Redesigning a minibinder against a bacterial Apple domain protein

The target was an Apple domain-containing protein from Gammaproteobacteria, and the sequence used may represent just one of its domains. The binding site lay mostly on beta strands and neighbouring loops, where lysines mingled with small polar and hydrophobic residues.

Target sequence: MFKLNSLIALFAFSIFAVEADTLNFEMKEDISLSGKIATVKTSSKYKSVAGCAALCESKNSCAAFVLNTKAGSCSILKTVTKESTKKGSTSGIKS

Starting binder, 91 residues: SEVEVEVDPRILGLILELDKSKARAFEAVMRRFEAERKGTASKSGLKKIAADLTAKVKKEIAASGLSAEVKKDIEAALEILEELVENYEEQ

In silico complex, binder last:
Amino acid sequence: MFKLNSLIALFAFSIFAVEADTLNFEMKEDISLSGKIATVKTSSKYKSVAGCAALCESKNSCAAFVLNTKAGSCSILKTVTKESTKKGSTSGIKS
Amino acid sequence: SEVEVEVDPRILGLILELDKSKARAFEAVMRRFEAERKGTASKSGLKKIAADLTAKVKKEIAASGLSAEVKKDIEAALEILEELVENYEEQ
């Protein structure tokens, strides 16, 4: 009830803080997603996994996101119908 | 500094929010795509046209004197086009 409890709290908080960007996503490396696209954005704040995930999280209608690092684009999807291998894309499906 | 780019309703009916340089490249790519499409509306046809256009444009820019930044924007536009046609739903 002393240092271990404090370490557990700090560890849990750190895990929660790190996972806040992608906590609600099943993350998939080198995978792109097919489905109904709501929007595509290329501004710098969305060119990262964290930024693209946060954009999807901000929209209740977002089912998934695709970060295409070759295009520098964040695609927001309303639905997911297919997964495909695409090197340089990182996807997250809301869970 | 994003600009809105409207995609043809028959492809996705989307408004894309692109950086100004990427928006200009995408509009140029889309003009060529529409010229090659010639009214084609099947998903497989659109995918083939986009793939053929991508190969042609990559060859053209590789042989060009365009700056590396402009080439990168054109390649990004081609990637976005391929994503749009992959997600195209026939009506």

All structures and effects described here came from computer predictions, and none was checked in the laboratory.

Initially, the binder's second strand paired with the target's backbone at Val40 and Thr42, while its third helix lay across target residues including Ile37 and Ala71. Each round changed one or two binder residues in the incumbent, the best design so far, and was judged against it. A variant was carried forward only if it became the new incumbent.

Round 1 put aspartate in place of Glu17 and asparagine in place of Glu79, and predicted affinity was far lower. The pair left no reliable model of the complex. Glu17, in the second strand, had made the backbone pairing and a salt bridge to the target's Lys41. Glu79, in the third helix, had hydrogen-bonded to the target's Asn68, rested against Lys70 and Ala71, and formed salt bridges with Lys70 and Lys86. With both changed together, neither could be singled out.

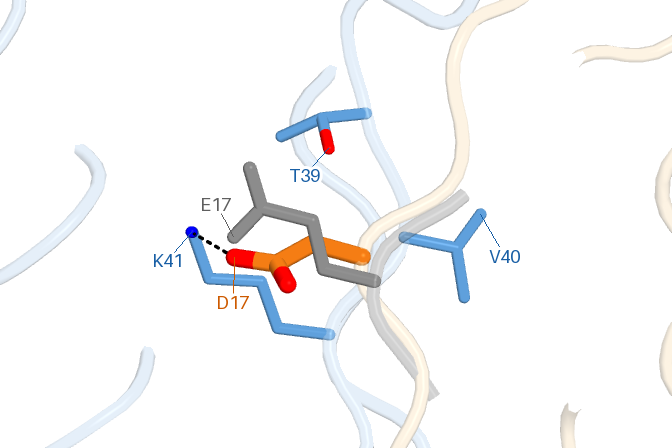
Aspartate in place of Glu17 near the target's Thr39, Val40 and Lys41, with the old side chain gray, the new one orange and target residues blue. These views use one predicted model apiece and draw its polar contacts as dashes; the text counts only contacts that most of the models share.

In round 2, tyrosine in place of Asp19 was expected to reduce affinity greatly. This second-strand aspartate had lain against the target's Thr42, hydrogen-bonding to it through the backbone, and had formed a salt bridge with Lys47. The variant could not be placed on the target with confidence, perhaps because a large ring did not fit there.

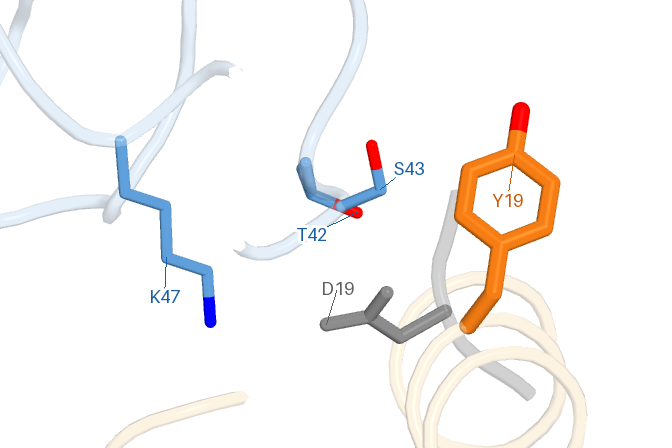
Tyrosine in place of Asp19, laid onto the earlier design's pose, with the target's Thr42, Ser43 and Lys47.

Round 3 tried phenylalanine in place of Leu16, and predicted affinity was lower. Both side chains reached from the second strand to the target's Val40, so the contacts did not explain the decline. Leucine's shape may simply have fitted better.

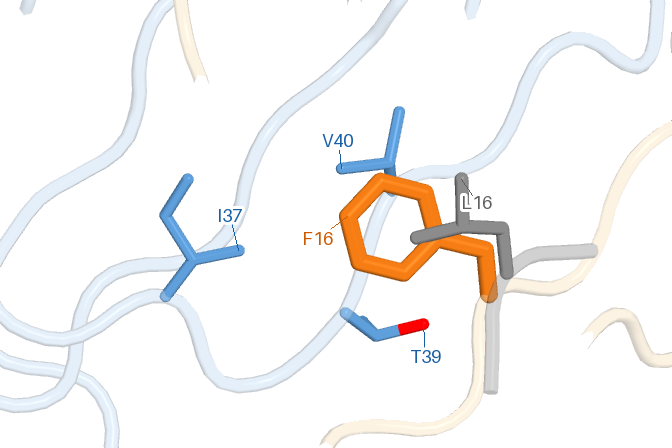
Phenylalanine in place of Leu16, with the target's Ile37, Thr39 and Val40.

Aspartate in place of both Val3 and Glu17, in round 4, was expected to enhance affinity, and this variant became the incumbent. Loop position 3 had no lasting target contact before or after. Asp17 retained the backbone pairing and the salt bridge to the target's Lys41, although it no longer lay against that lysine. The binder's Glu4 gained its own bridge to Lys41 and took over side-chain contacts with the target's Ser43 from Glu2, while binder Asp19 lost its bridge to the target's Lys47. The new arrangement around Lys41 may have helped, but the credit belonged to the pair. Asp17 was evidently tolerable here, which cast suspicion on Asn79 in round 1.

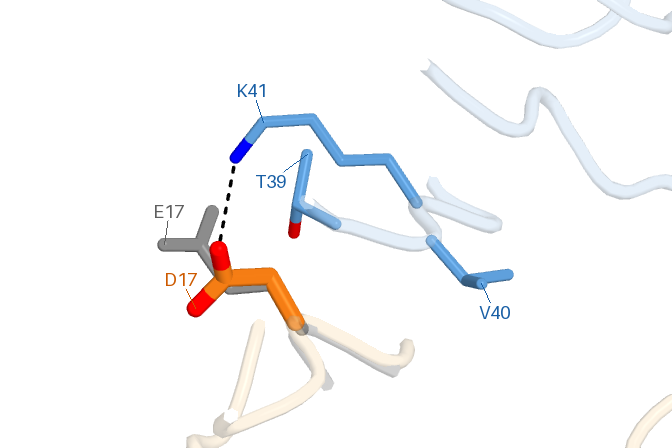
Aspartate in place of Glu17, with the target's Thr39, Val40 and Lys41.

With glutamate in place of Asp19 in round 5, predicted affinity fell. The longer acid restored the salt bridge to the target's Lys47 and kept the backbone bond to Thr42, but traded aspartate's other hydrogen bond to Thr42 for simple packing. Together with round 2, this suggested that a short polar side chain suited the position, and that an extra salt bridge need not pay.

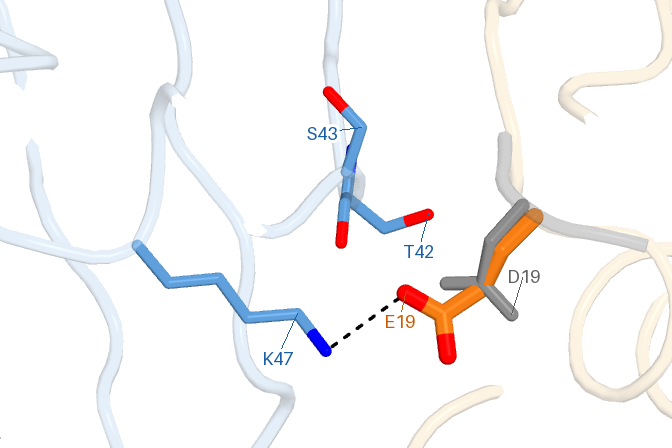
Glutamate in place of Asp19, with the target's Thr42, Ser43 and Lys47.

Round 6 placed lysine in place of Ile15, and the higher predicted affinity made it the incumbent. In this loop, isoleucine had only grazed the target's Thr39, and lysine only grazed Ala38 and Thr39. Farther away, the binder's Glu82 gained a salt bridge to the target's Lys86. Any benefit was probably indirect, perhaps because lysine suits a position facing water.

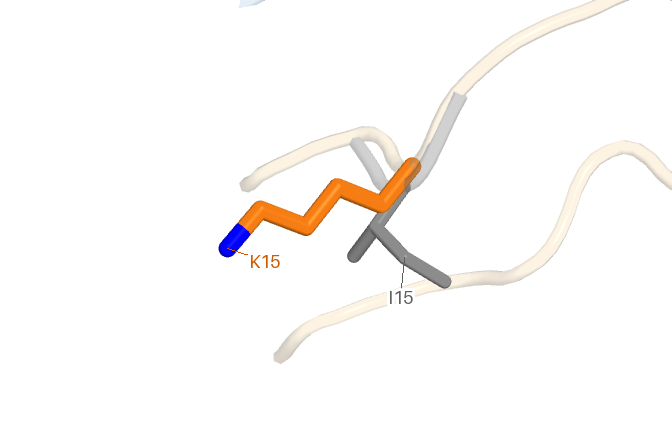
Lysine in place of Ile15, with no target residue close enough to be drawn.

Valine in place of Leu18, in round 7, was expected to reduce affinity sharply. Leucine had extended from the second strand onto the target's Thr42, which valine scarcely reached. The binder's Asp19 and Lys22 also lost contacts with Thr42, and the Glu82 bridge disappeared. Despite new packing elsewhere, the shorter side chain seemed to loosen the group around that threonine.

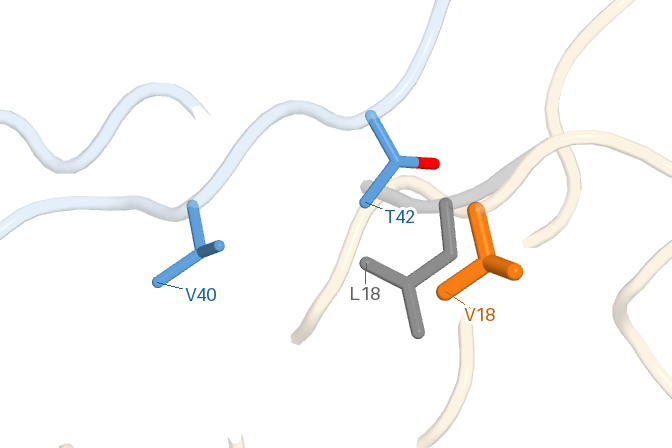
Valine in place of Leu18, with the target's Val40 and Thr42.

Round 8 combined isoleucine in place of Lys15 with tyrosine in place of the binder's Glu86, and predicted affinity was much lower. Position 15 remained at the margin, and position 86, in the third helix, only brushed the target's Ser34 with either residue. The binder's Glu82 lost its bridge. Undoing round 6 probably accounted for some of the decline, but tyrosine was never tested alone.

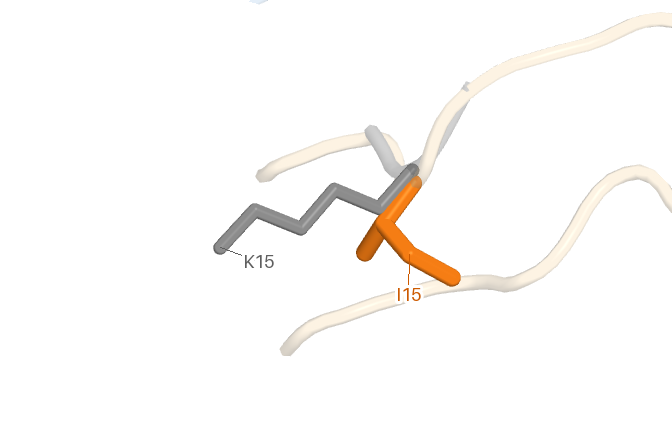
Isoleucine in place of Lys15, with no target residue near enough to be drawn.

In round 9, proline in place of Glu4 and asparagine in place of Ile80 lowered predicted affinity greatly. No dependable bound arrangement emerged. Glu4, in the first strand, had engaged the target's Lys41 and Ser43, while Ile80, in the third helix, had covered its Ser73. Proline can disrupt a strand and asparagine offers little nonpolar surface, so either could have contributed.

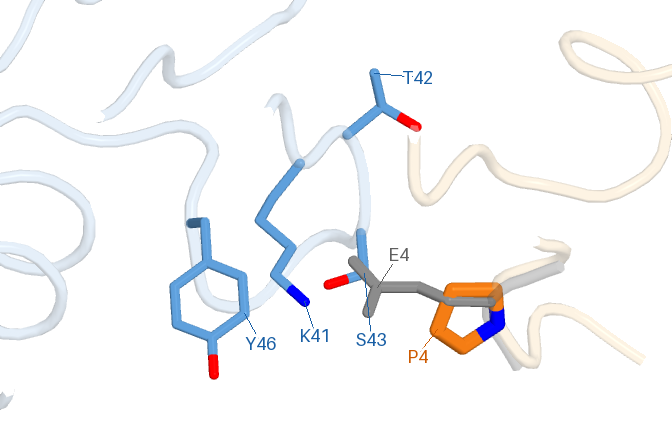
Proline in place of Glu4, with the target's Lys41, Thr42, Ser43 and Tyr46.

Round 10 tested tyrosine in place of Glu4, which was expected to reduce affinity. Glutamate's salt bridge to the target's Lys41 and hydrogen bond to Ser43 vanished, and tyrosine found no stable partner. Binder residues 14, 15 and 17 gained contacts, but these apparently could not substitute for a well-placed carboxylate.

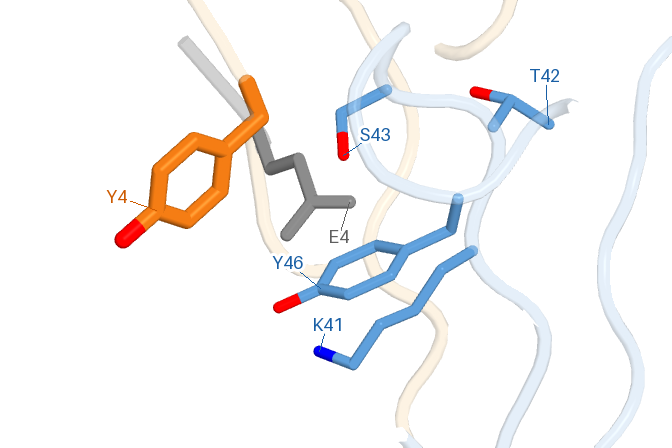
Tyrosine in place of Glu4, with the target's Lys41, Thr42, Ser43 and Tyr46.

Predicted affinity also dropped in round 11, with valine in place of Leu16 and aspartate in place of Glu79. Valine still met the target's Val40. Aspartate kept the hydrogen bond to the target's Asn68 but lost the packing on Lys70 and Ala71 and the bridge to Lys86. The binder's Glu82 lost its bridge too, while its Glu89 gained one to the target's Lys36. Shorter reach at position 79 was a plausible cause, although valine may have shared the blame.

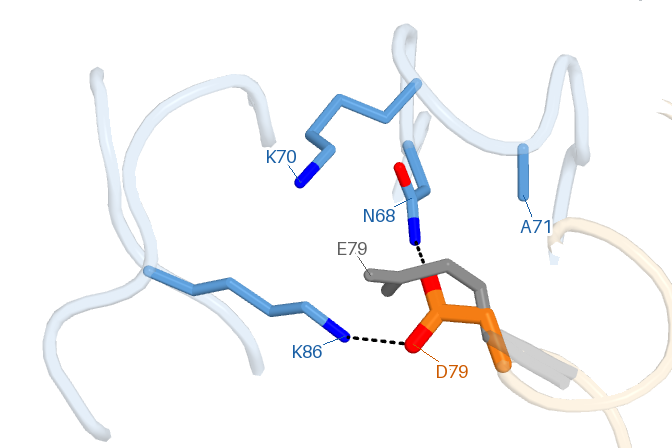
Aspartate in place of Glu79, with the target's Asn68, Lys70, Ala71 and Lys86.

Round 12 introduced lysine in place of Leu84, and predicted affinity was far lower. Either residue at this third-helix position made only glancing contact with the target's Ile37. However, the binder's Glu83 moved off Ile37 toward the target's Asn68, and the Glu82 bridge was lost. Leucine may have helped hold the helix in position.

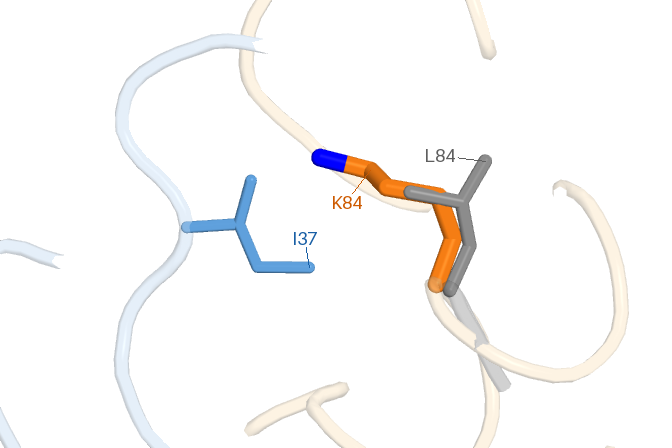
Lysine in place of Leu84, with the target's Ile37.

Arginine in place of Asn87, in round 13, was expected to reduce affinity considerably. From the third helix, asparagine had hydrogen-bonded to the target's Ser34 and nestled against Ser34 and Ile37. Arginine gave up Ser34, bonded to the target's Ser75 and Leu33 backbone, and lay against Ile37 and Leu77. The binder's Leu14 and Glu83 lost their packing, and Glu83 replaced Glu82 as the partner of the target's Lys86. The long side chain seemed to win its contacts by disturbing the surrounding fit.

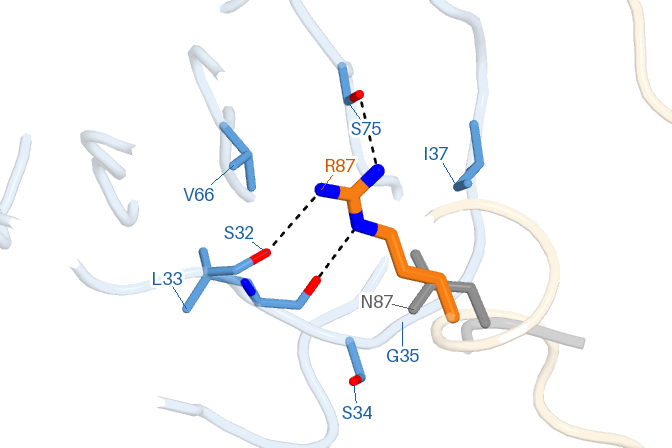
Arginine in place of Asn87, with target residues including Leu33, Ser34, Ile37 and Ser75.

Round 14 put arginine in place of Ile80, with a steep fall in predicted affinity. Isoleucine had sat against the target's Ser73, whereas the arginine variant had no convincing binding position. A long, charged side chain was probably hard to bury there.

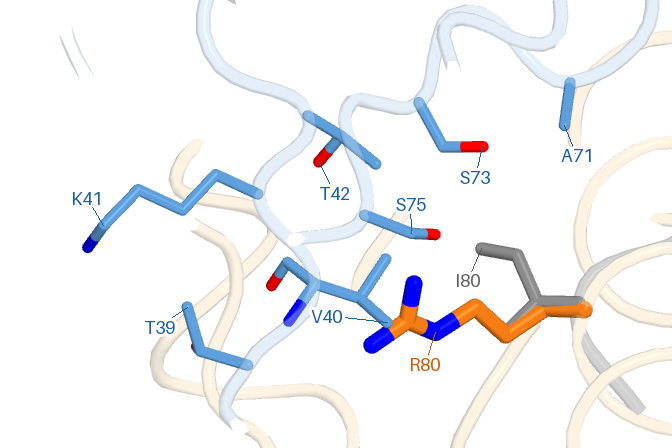
Arginine in place of Ile80, laid onto the earlier design's pose, with target residues including Val40, Thr42, Ala71 and Ser73.

For proline in place of Leu84, in round 15, predicted affinity was much lower. Contact with the target's Ile37 stayed marginal. As with lysine, the binder's Glu83 left Ile37 and the Glu82 bridge broke, and binder Asp19 regaining the target's Lys47 did not compensate. Proline tends to distort helices, so this again suggested a supporting role for leucine.

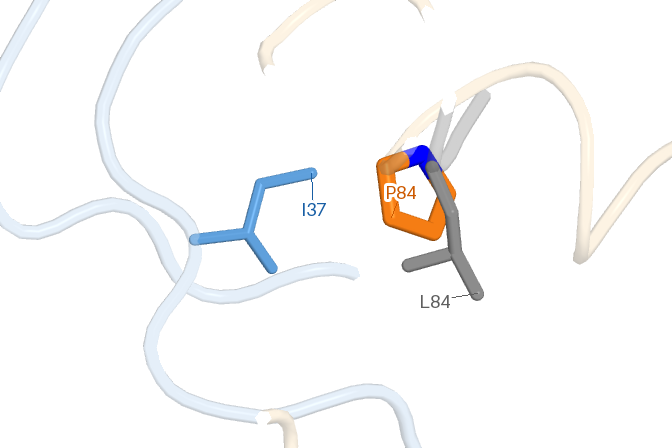
Proline in place of Leu84, with the target's Ile37.

Round 16 tried leucine in place of Glu79, which was expected to enhance affinity and became the incumbent. Leucine kept the packing on the target's Lys70 and Ala71 while giving up the hydrogen bond to Asn68 and the bridge to Lys86. Alanine's methyl group and lysine's hydrocarbon stem offer a nonpolar surface, which leucine could cover without the cost of stripping water from a charge. That reading also fitted the poorer variants carrying short, polar asparagine or aspartate here.

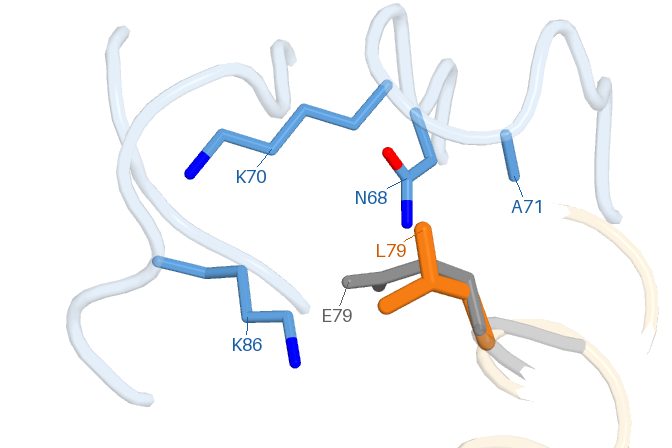
Leucine in place of Glu79, with the target's Asn68, Lys70, Ala71 and Lys86.

In round 17, glutamine in place of Asp17 lowered predicted affinity markedly. The backbone pairing survived, but neutral glutamine could only lie against the target's Lys41, where both acids had formed a salt bridge. The binder's Leu18 also slipped off the target's Val40. Negative charge appeared to matter here.

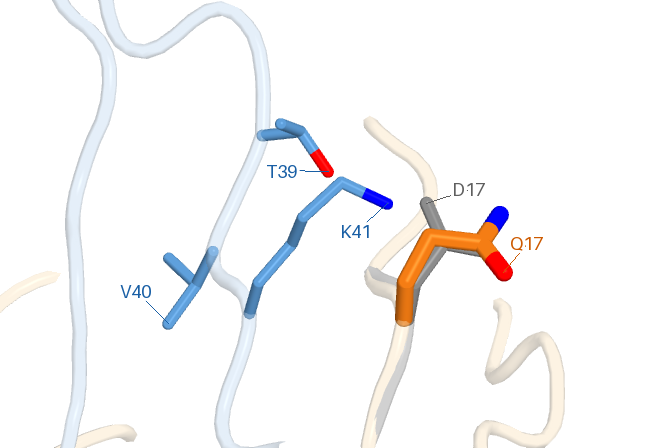
Glutamine in place of Asp17, with the target's Thr39, Val40 and Lys41.

Leucine in place of Glu4, in round 18, was expected to reduce affinity greatly. Like tyrosine, it kept none of glutamate's contacts with the target's Lys41 and Ser43. The binder's Leu14 shifted from the target's Ala38 to Ile37, and binder Leu18 lost the target's Val40. The acid seemed to anchor this end of the interface.

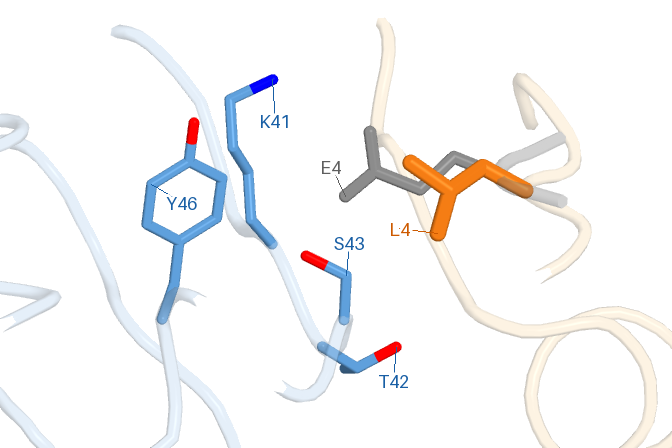
Leucine in place of Glu4, with the target's Lys41, Thr42, Ser43 and Tyr46.

Round 19 used valine in place of Ile80, and predicted affinity was far lower. One carbon shorter, valine hardly reached the target's Ser73, although the binder's Asp19 gained packing on the target's Thr42. Alongside the asparagine and arginine variants, this suggested a need for nonpolar bulk of about isoleucine's size.

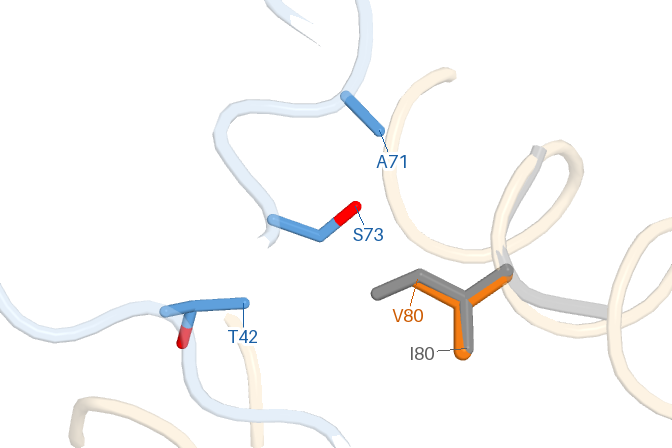
Valine in place of Ile80, with the target's Thr42, Ala71 and Ser73.

The best design overall was the incumbent from round 16, carrying Asp3, Lys15, Asp17 and Leu79. Its interface was modelled with confidence, and its predicted affinity was far higher than that of the starting binder.

Final binder: SEDEVEVDPRILGLKLDLDKSKARAFEAVMRRFEAERKGTASKSGLKKIAADLTAKVKKEIAASGLSAEVKKDIEAALLILEELVENYEEQ

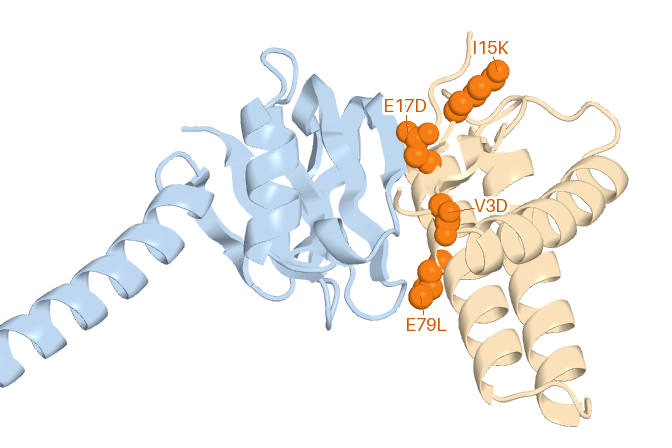
The whole final complex, with the target pale blue, the binder pale orange and side chains that differ from the start as orange spheres.

For this target, the predictions favored a binder strand paired with the target's Val40 and Thr42, with acids at binder positions 4 and 17 facing the target's Lys41. Along that strand they favored leucine at 16 and 18 and a short aspartate at 19, with lysine over isoleucine at the marginal position 15. On the third helix, they favored leucine at 79 against the target's Lys70 and Ala71, isoleucine at 80 against its Ser73, a supporting leucine at 84, and compact asparagine at 87 beside its Ser34 and Ile37. They argued against neutralizing the two acids, shortening the side chains at 18 or 80, enlarging those at 16, 19 or 87, and putting positive charge at 80 or 84 or proline at 84. Even on this lysine-rich surface, a close fit was sometimes predicted to be worth more than another salt bridge.